Edits to an antibody Fv against a NifU C-terminal domain protein

The target was the NIF system FeS cluster assembly NifU C-terminal domain-containing protein from Nitrospirota.

Target sequence: MLPHVKMIYMEKPSAEQATEEKIREIIDSLQCVLTKHDSCAEFIEFKDNTAVIFCGGPCKNCDNRCIEEAIKGRFPDLEVIIS

Starting Fv, numbered sequentially along each chain: VH: QVQLVQSGAEVKKPGASVKVSCKASGYTSTKDLVHWVRQAPGQGLEWVGWIIPKIGTTFYAQKFRGRVTMTRDTSISTAYMELSRLRSDDTAVYYCARNDVSLGYHALAYWGRGTLVTVSS VL: QAVLTQPPSVSGAPGQRVTISCTGSSSSSVMRDFVHWYQQLPGTAPKLLIYGNDERRSGVPDRFSGSKSGTSASLAITGLQAEDEADYYCQSRDGSLMELVFGGGTQLTVL

Backbone model:
């Protein structure tokens, strides 16, 4: 069966999906800085105007602040929860 | 100070499901996570997963994916853990525990007293 | 899979110092994360003693201390008292699985 029916449903992402893609990009851009502190970040979920991010390694307060500030710099009204 | 009050002991047969509750009282943060940790008789602590009560987001240990469901009812400050297709080796005390974001780490700062779940034929 | 190894038991006399080790596997990311310590008195829920490797929880006596170096963490108890007789667990996180991991536990006996 041809997948062309699914292509019709997927012509554009939702506003939530577009925001999620931007958050993933932000997280990817932070890896170099976080790696200097032996930390890493992984996106978990974006839901109800809240981004859930895992921070692995030491995740000192400056690492957590860096993640939160980067996301809120792009999306000031988002809540960030670091799991 | 946060207090976590858990539901009472349960006895179940293999194949059944159990749902344990955990009600929080006192100050809590919308950024805190509720964790579930179990302890089989005479054994150590085993992490099951967490839920974020504010938004319902969950993350389960790989061992329990497919059998565990965590939910919450924010109107009564209560988190739930449901474990399905029970086996005898699921017999354990099930604890809820909560971190405290003011400590700056994800240590489990507050613990319920535990709920004994016994699975026997 | 990440594993935190603790001795199964340790013992000491009142007034003595004991240490409890917590060692991650050499290839694991578990020991790059902070280590926390819990005390479990018989018949009770665990209680957080030490968090962030070396920070004492409010109300924990200063005879309890934590440290971490490389893939190994340690809980030290000085001036050992009878009420310290309990099980002790270290806990960290496995960064690759994003899971919490407990050590196997150490039973402390006060002789």
């Amino acid at each position: 069966m041809l997948p062309h029916v699914k292509m019709i449903y997927m012509e554009k992402p939702s506003a939530e999906q577009a925001t999620e893609e931007k958050i993933r990009e932000i997280i990817d851009s932070l890896q170099c800085v976080l790696t200097k502190h032996d930390s890493c970040a992984e996106f978990i979920e974006f839901k109800d105007n809240t981004a859930v991010i895992f921070c692995g390694g030491p995740c000192k307060n400056c690492d957590n602040r860096c993640i939160e500030e980067a996301i809120k710099g792009r999306f000031p009204d988002l809540e960030v929860i670091i799991s | 100070q946060v207090q976590l009050v858990q539901s009472g002991a349960e006895v179940k047969k293999p194949g059944a499901s159990v749902k344990v509750s955990c009600k929080a009282s006192g100050y809590t943060s919308t950024k805190d996570l509720v964790h579930w940790v179990r302890q089989a008789p005479g054994q150590g602590l085993e992490w099951v997963g967490w839920i974020i009560p504010k938004i319902g987001t969950t993350f389960y240990a790989q061992k329990f994916r497919g059998r565990v469901t965590m939910t919450r009812d924010t109107s009564i400050s209560t988190a739930y853990m449901e474990l399905s297709r029970l086996r005898s080796d699921d017999t354990a005390v099930y604890y809820c525990a909560r971190n405290d974001v003011s400590l700056g780490y994800h240590a489990l700062a507050y613990w319920g007293r535990g709920t004994l779940v016994t699975v026997s034929s | 899979q990440a594993v935190l190894t603790q001795p199964p038991s340790v013992s000491g006399a009142p007034g003595q110092r004991v240490t409890i080790s917590c060692t991650g596997s050499s290839s694991s990311s578990v020991m790059r994360d902070f280590v926390h310590w819990y005390q479990q008195l018989p018949g009770t829920a665990p209680k957080l003693l030490i968090y962030g490797n070396d920070e004492r929880r409010s109300g924990v006596p200063d005879r309890f201390s934590g440290s971490k170096s490389g893939t190994s963490a340690s809980l030290a108890i000085t001036g050992l008292q009878a009420e310290d007789e309990a099980d002790y667990y270290c806990q960290s996180r496995d960064g690759s699985l994003m899971e919490l991991v407990f050590g196997g536990g150490t039973q402390l006996t006060v002789l």

All structures and binding effects described here were computed, and confirming them would take experiments.

1. Light-chain R32G ranked about level with the starting design, which remained the working design. In CDR-L1, R32 had formed a salt bridge with D38 in a target loop. Glycine gave up that charge pair and only grazed target G57 and P58. The bridge probably contributed little overall, as can happen when charged groups interact nearly as well with water as with each other.

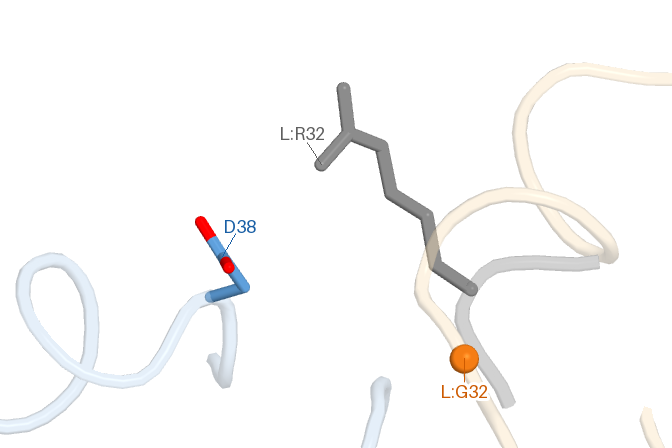
Light-chain R32G is shown with target D38, with the old side chain in gray, the new residue in orange and the target in blue. The close-ups each come from a single predicted structure, whose polar contacts are dashed; only those that persist from model to model count as bonds in the text.

2. Heavy-chain I55T left computed binding essentially unchanged and was not kept. This CDR-H2 isoleucine lay against target T50 and made a hydrogen bond through its backbone to target K47. Threonine preserved both contacts. It is smaller and more polar than isoleucine but also branches at the beta carbon, which suggested that a fully hydrophobic side chain was not required.

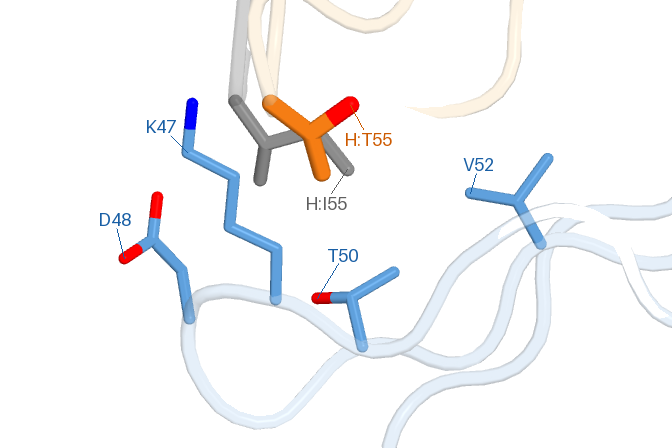
Heavy-chain I55T is shown with target K47, D48, T50 and V52.

3. The predicted effect of heavy-chain H106Y was neutral, so histidine stayed. From CDR-H3, H106 had donated or accepted a hydrogen bond at the backbone of target I82 and rested against S83, the last residue of the target chain. Tyrosine lost the bond but packed against both residues, while heavy-chain W50 gained contact with target I44. The added packing may have offset the missing polar interaction.

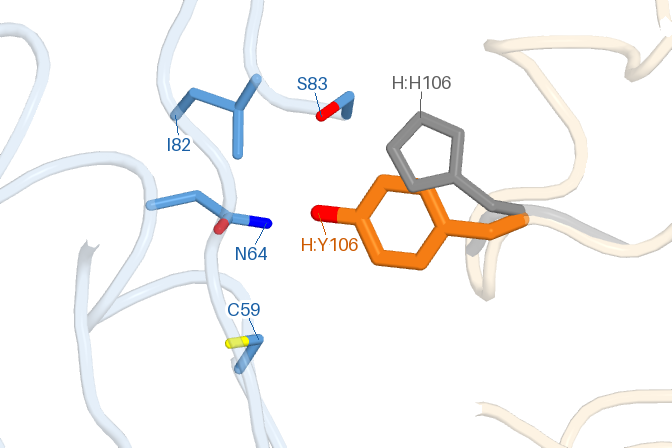
Heavy-chain H106Y is shown with target C59, N64, I82 and S83.

4. Heavy-chain G56E made no appreciable difference to the ranking and was set aside. The CDR-H2 glycine had only brushed target K47, and glutamate did no more, although a hydrogen bond appeared between heavy-chain K54 and target T50. Placing an acidic side chain near a lysine was not enough to produce a salt bridge.

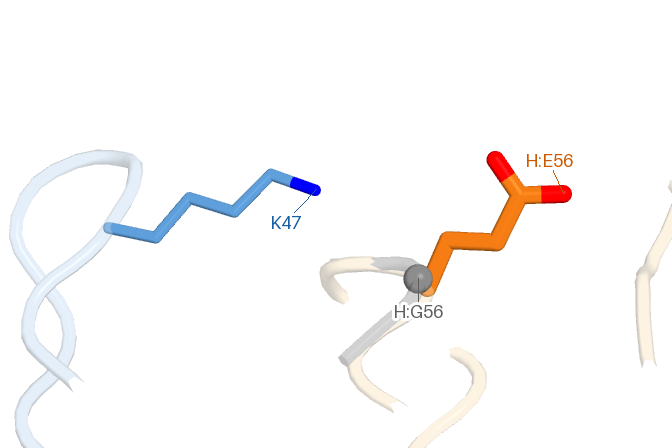
Heavy-chain G56E is shown with target K47.

5. With heavy-chain K54H, computed binding held steady, and the working design kept its lysine. K54 in CDR-H2 had lain against target E79 and formed a salt bridge with it. Histidine, shorter and usually uncharged, made no lasting contact with the target. As with light-chain R32, a plausible-looking charge pair appeared to be dispensable.

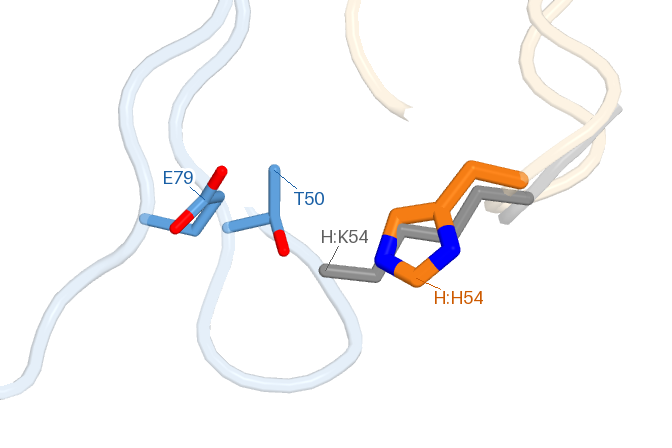
Heavy-chain K54H is shown with target T50 and E79.

6. The light-chain D33H mutant ranked alongside the working design and was not carried forward. D33 in CDR-L1 had packed against target G57. Histidine covered both G56 and G57 and added a hydrogen bond to the G57 backbone. Glycines leave the main chain accessible to a flat polar ring, but these extra contacts brought no predicted benefit, for reasons the structure did not reveal.

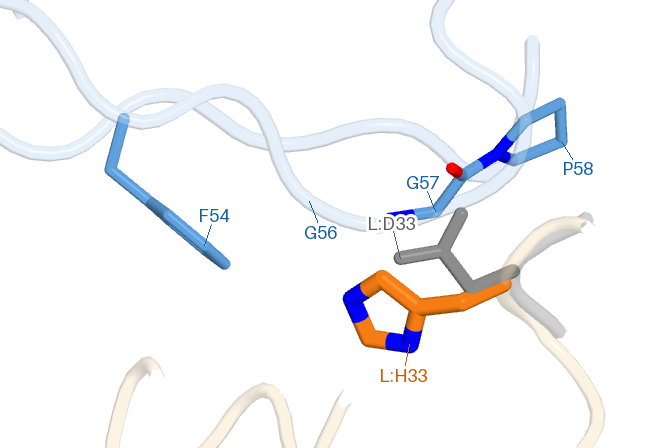
Light-chain D33H is shown with target F54, G56, G57 and P58.

7. Heavy-chain L33W sent computed binding sharply down and was rejected. The CDR-H1 leucine had packed against target S83, which heavy-chain W50 and H106 also touched. The mutant could not be placed reliably on the target, so its contacts were unknown. A reasonable inference was that the large indole ring did not fit in the already crowded space around the end of the target chain.

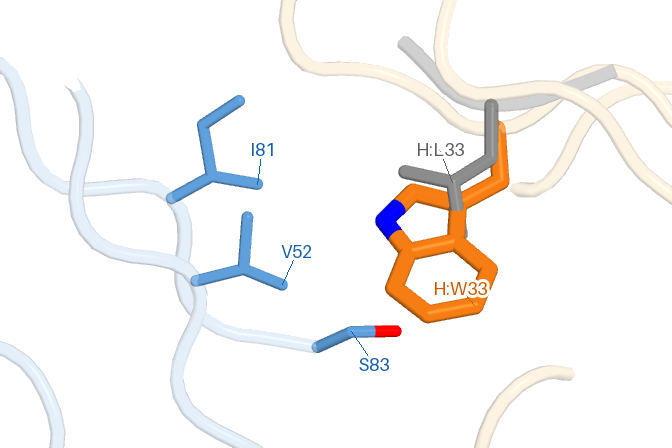
Heavy-chain L33W is shown with target V52, I81 and S83.

8. Light-chain R32K had essentially no predicted effect, and arginine was retained. Lysine preserved the positive charge but not the salt bridge to target D38, making only glancing contact with D38, G57 and P58. Arginine, lysine and glycine thus all ranked alike, strengthening the inference that this CDR-L1 side chain mattered little.

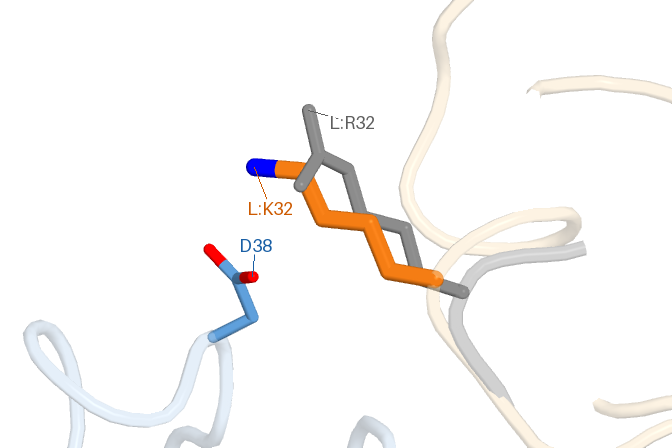
Light-chain R32K is shown with target D38.

9. Heavy-chain I55K ranked far lower than the working design and was discarded. Isoleucine had supplied packing against target T50 and a backbone hydrogen bond to K47, whereas the lysine mutant had no dependable modelled complex. Repulsion from target K47 was one possible cause. Another was that a long, unbranched side chain could not fit where the compact isoleucine and threonine had.

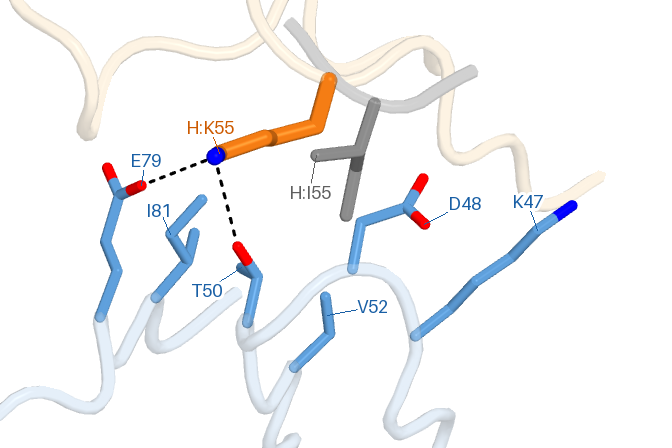
Heavy-chain I55K is shown with target K47, D48, T50, V52, E79 and I81.

10. For heavy-chain I55Y the predicted effect was strongly negative, and isoleucine again stayed. The placement of the Fv was too uncertain to tell what became of the contacts with target K47 and T50. Because tyrosine is uncharged, repulsion alone could not account for both poor results at this position. A limit on side-chain size or shape fitted them better, and also agreed with the tolerance of threonine.

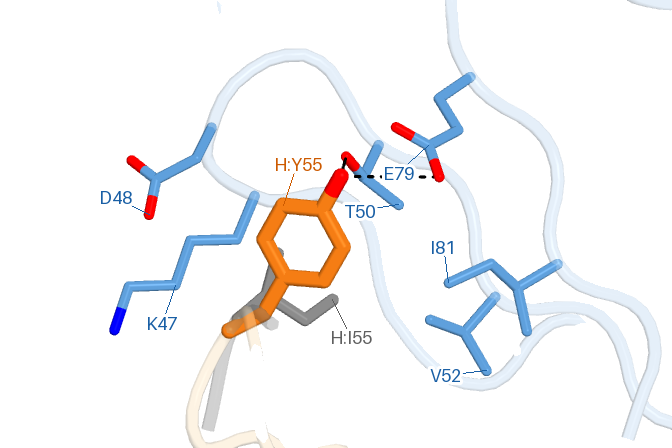
Heavy-chain I55Y is shown with target K47, D48, T50, V52, E79 and I81.

11. Computed binding stayed about the same with heavy-chain H106V, which was not adopted. Valine lost the histidine's hydrogen bond to the target I82 backbone and scarcely reached I82 or S83. Heavy-chain W50 gained packing against target I44, as it had in the tyrosine mutant. Either that contact compensated in both cases, or the histidine had offered little net benefit.

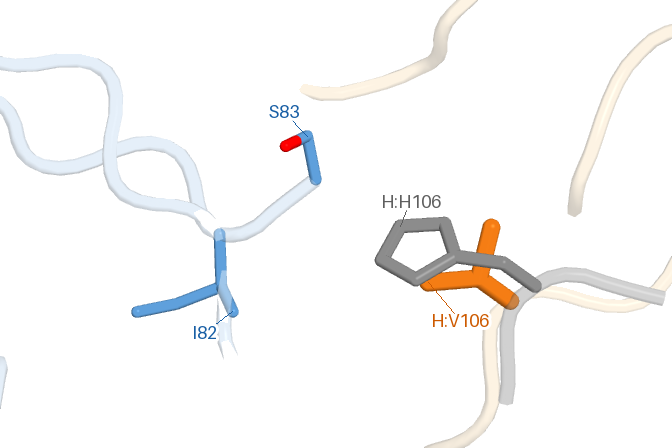
Heavy-chain H106V is shown with target I82 and S83.

12. Heavy-chain I52V ranked higher and became the working design. The CDR-H2 isoleucine had packed against two hydrophobic strand residues, target V52 and I81. Valine, one carbon smaller, kept only the contact with target V52, but its neighbours gained interactions. Heavy-chain K54 formed a hydrogen bond to target T50, heavy-chain I55 packed against target K47, and heavy-chain T57 met target V52. Trimming the side chain may have let the whole loop settle more closely onto the target's strands.

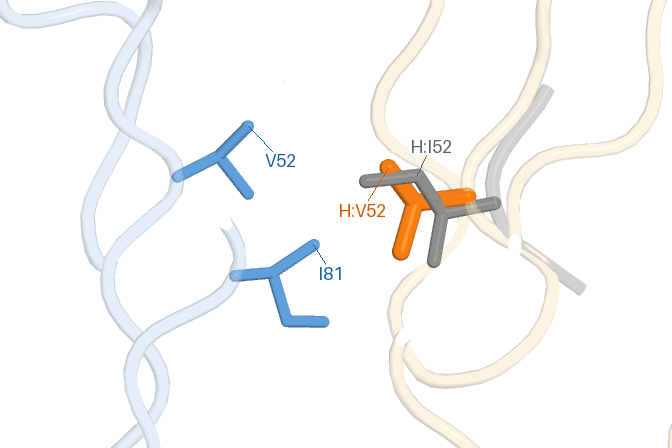
Heavy-chain I52V is shown with target V52 and I81.

13. Added to this new working design, heavy-chain I55V was neutral in its predicted effect and was left out. Valine retained the backbone hydrogen bond to target K47 and the packing against K47 and T50. Elsewhere, heavy-chain V52 gained contact with target I81, while light-chain R93 lost its packing against target F54. Position 55 had now accepted isoleucine, threonine and valine but neither lysine nor tyrosine, pointing to a preference for compact, beta-branched residues.

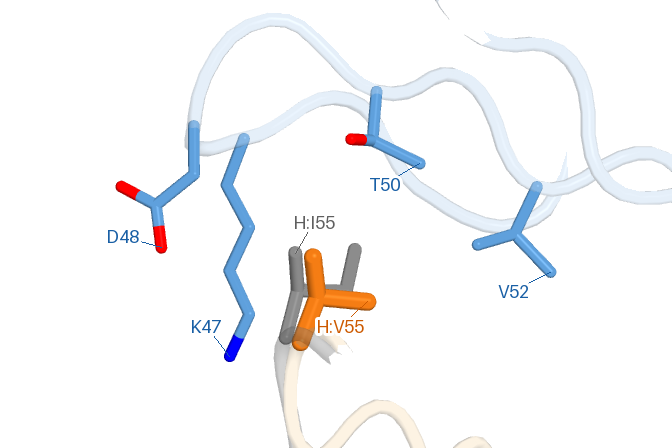
Heavy-chain I55V is shown with target K47, D48, T50 and V52.

14. Computed binding went up with heavy-chain H106N, and the edit joined I52V in the working design. Histidine had packed against target I82 and S83 and hydrogen-bonded to the I82 backbone. Asparagine made no persistent target contact in this model, and the only gain was packing between light-chain F34 and target K60. These contacts did not readily explain the improvement. A small polar residue may have suited the end of the target chain better than a ring or a hydrophobic valine, although tyrosine and valine had been tried only before I52V was present.

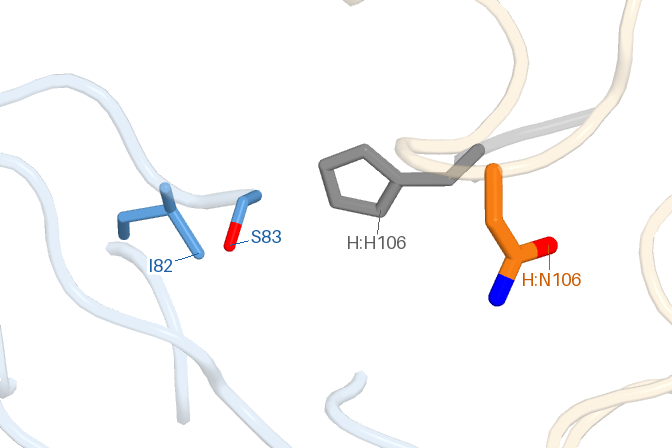
Heavy-chain H106N is shown with target I82 and S83.

15. Light-chain L100W ranked about the same as the working design, so leucine remained. L100 in CDR-L3 had no consistent contact with the target, whereas tryptophan reached target F54 and S83. There was evidently room for a large ring here, unlike at heavy-chain position 33. Why the added packing gave no predicted gain was unclear from the contacts.

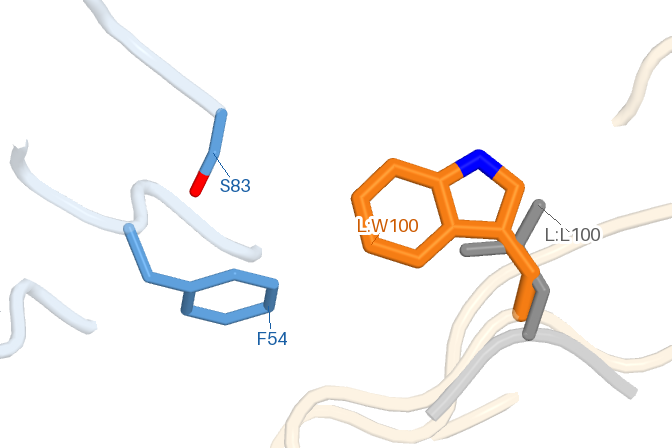
Light-chain L100W is shown with target F54 and S83.

16. Light-chain G95L had a positive predicted effect and was taken into the working design. The CDR-L3 glycine had only skimmed target F54. Leucine packed against C40, F54 and G56 on the target's strands, while light-chain D33 lost its packing against target G57. The gain probably came from covering a largely nonpolar patch that glycine had left open.

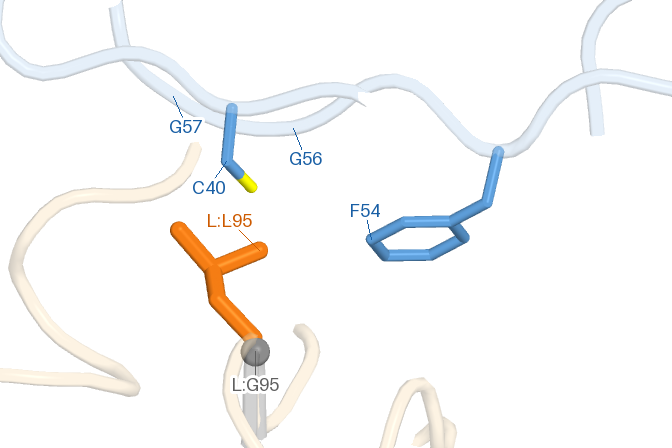
Light-chain G95L is shown with target C40, F54, G56 and G57.

The best design overall combined heavy-chain I52V + H106N with light-chain G95L. It ranked far higher than the start, and its interface was predicted with confidence. In this final model, heavy-chain N106 made a hydrogen bond to the backbone of target S83, a contact not evident when that edit was introduced.

Final sequence: VH: QVQLVQSGAEVKKPGASVKVSCKASGYTSTKDLVHWVRQAPGQGLEWVGWIVPKIGTTFYAQKFRGRVTMTRDTSISTAYMELSRLRSDDTAVYYCARNDVSLGYNALAYWGRGTLVTVSS VL: QAVLTQPPSVSGAPGQRVTISCTGSSSSSVMRDFVHWYQQLPGTAPKLLIYGNDERRSGVPDRFSGSKSGTSASLAITGLQAEDEADYYCQSRDLSLMELVFGGGTQLTVL

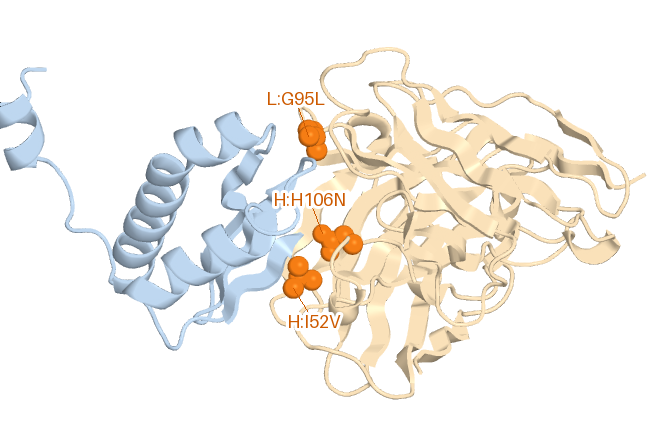
The whole final complex is shown with the target in pale blue, the Fv in pale orange and the side chains that differ from the start as orange spheres.

Taken together, the predictions favored a binder that covered the target's strands with closely fitting nonpolar side chains. In the light chain, this meant leucine at position 95 against target C40, F54 and G56, with R93 and M98 also meeting target F54. In the heavy chain, it meant valine at position 52 against target V52 and a compact, beta-branched residue at 55 beside target K47 and T50. Around target S83, the favored heavy-chain residues were leucine at 33 and the small, polar asparagine at 106.

Several other residues supported the modelled interface but were never varied, so their importance remained untested. Heavy-chain K31 paired with target E68, heavy-chain T57 hydrogen-bonded to target E45, and heavy-chain W50 lay against target S83. The same caution applied to light-chain M98 and to light-chain R93, which also bonded to the backbone of target C55 and S83.

The salt bridges to target D38 and E79 could each be lost at little predicted cost, and extra contacts from light-chain positions 33 and 100 earned no advantage. Above all, the predictions favored avoiding tryptophan at heavy-chain 33 and long or bulky residues, such as lysine and tyrosine, at heavy-chain 55.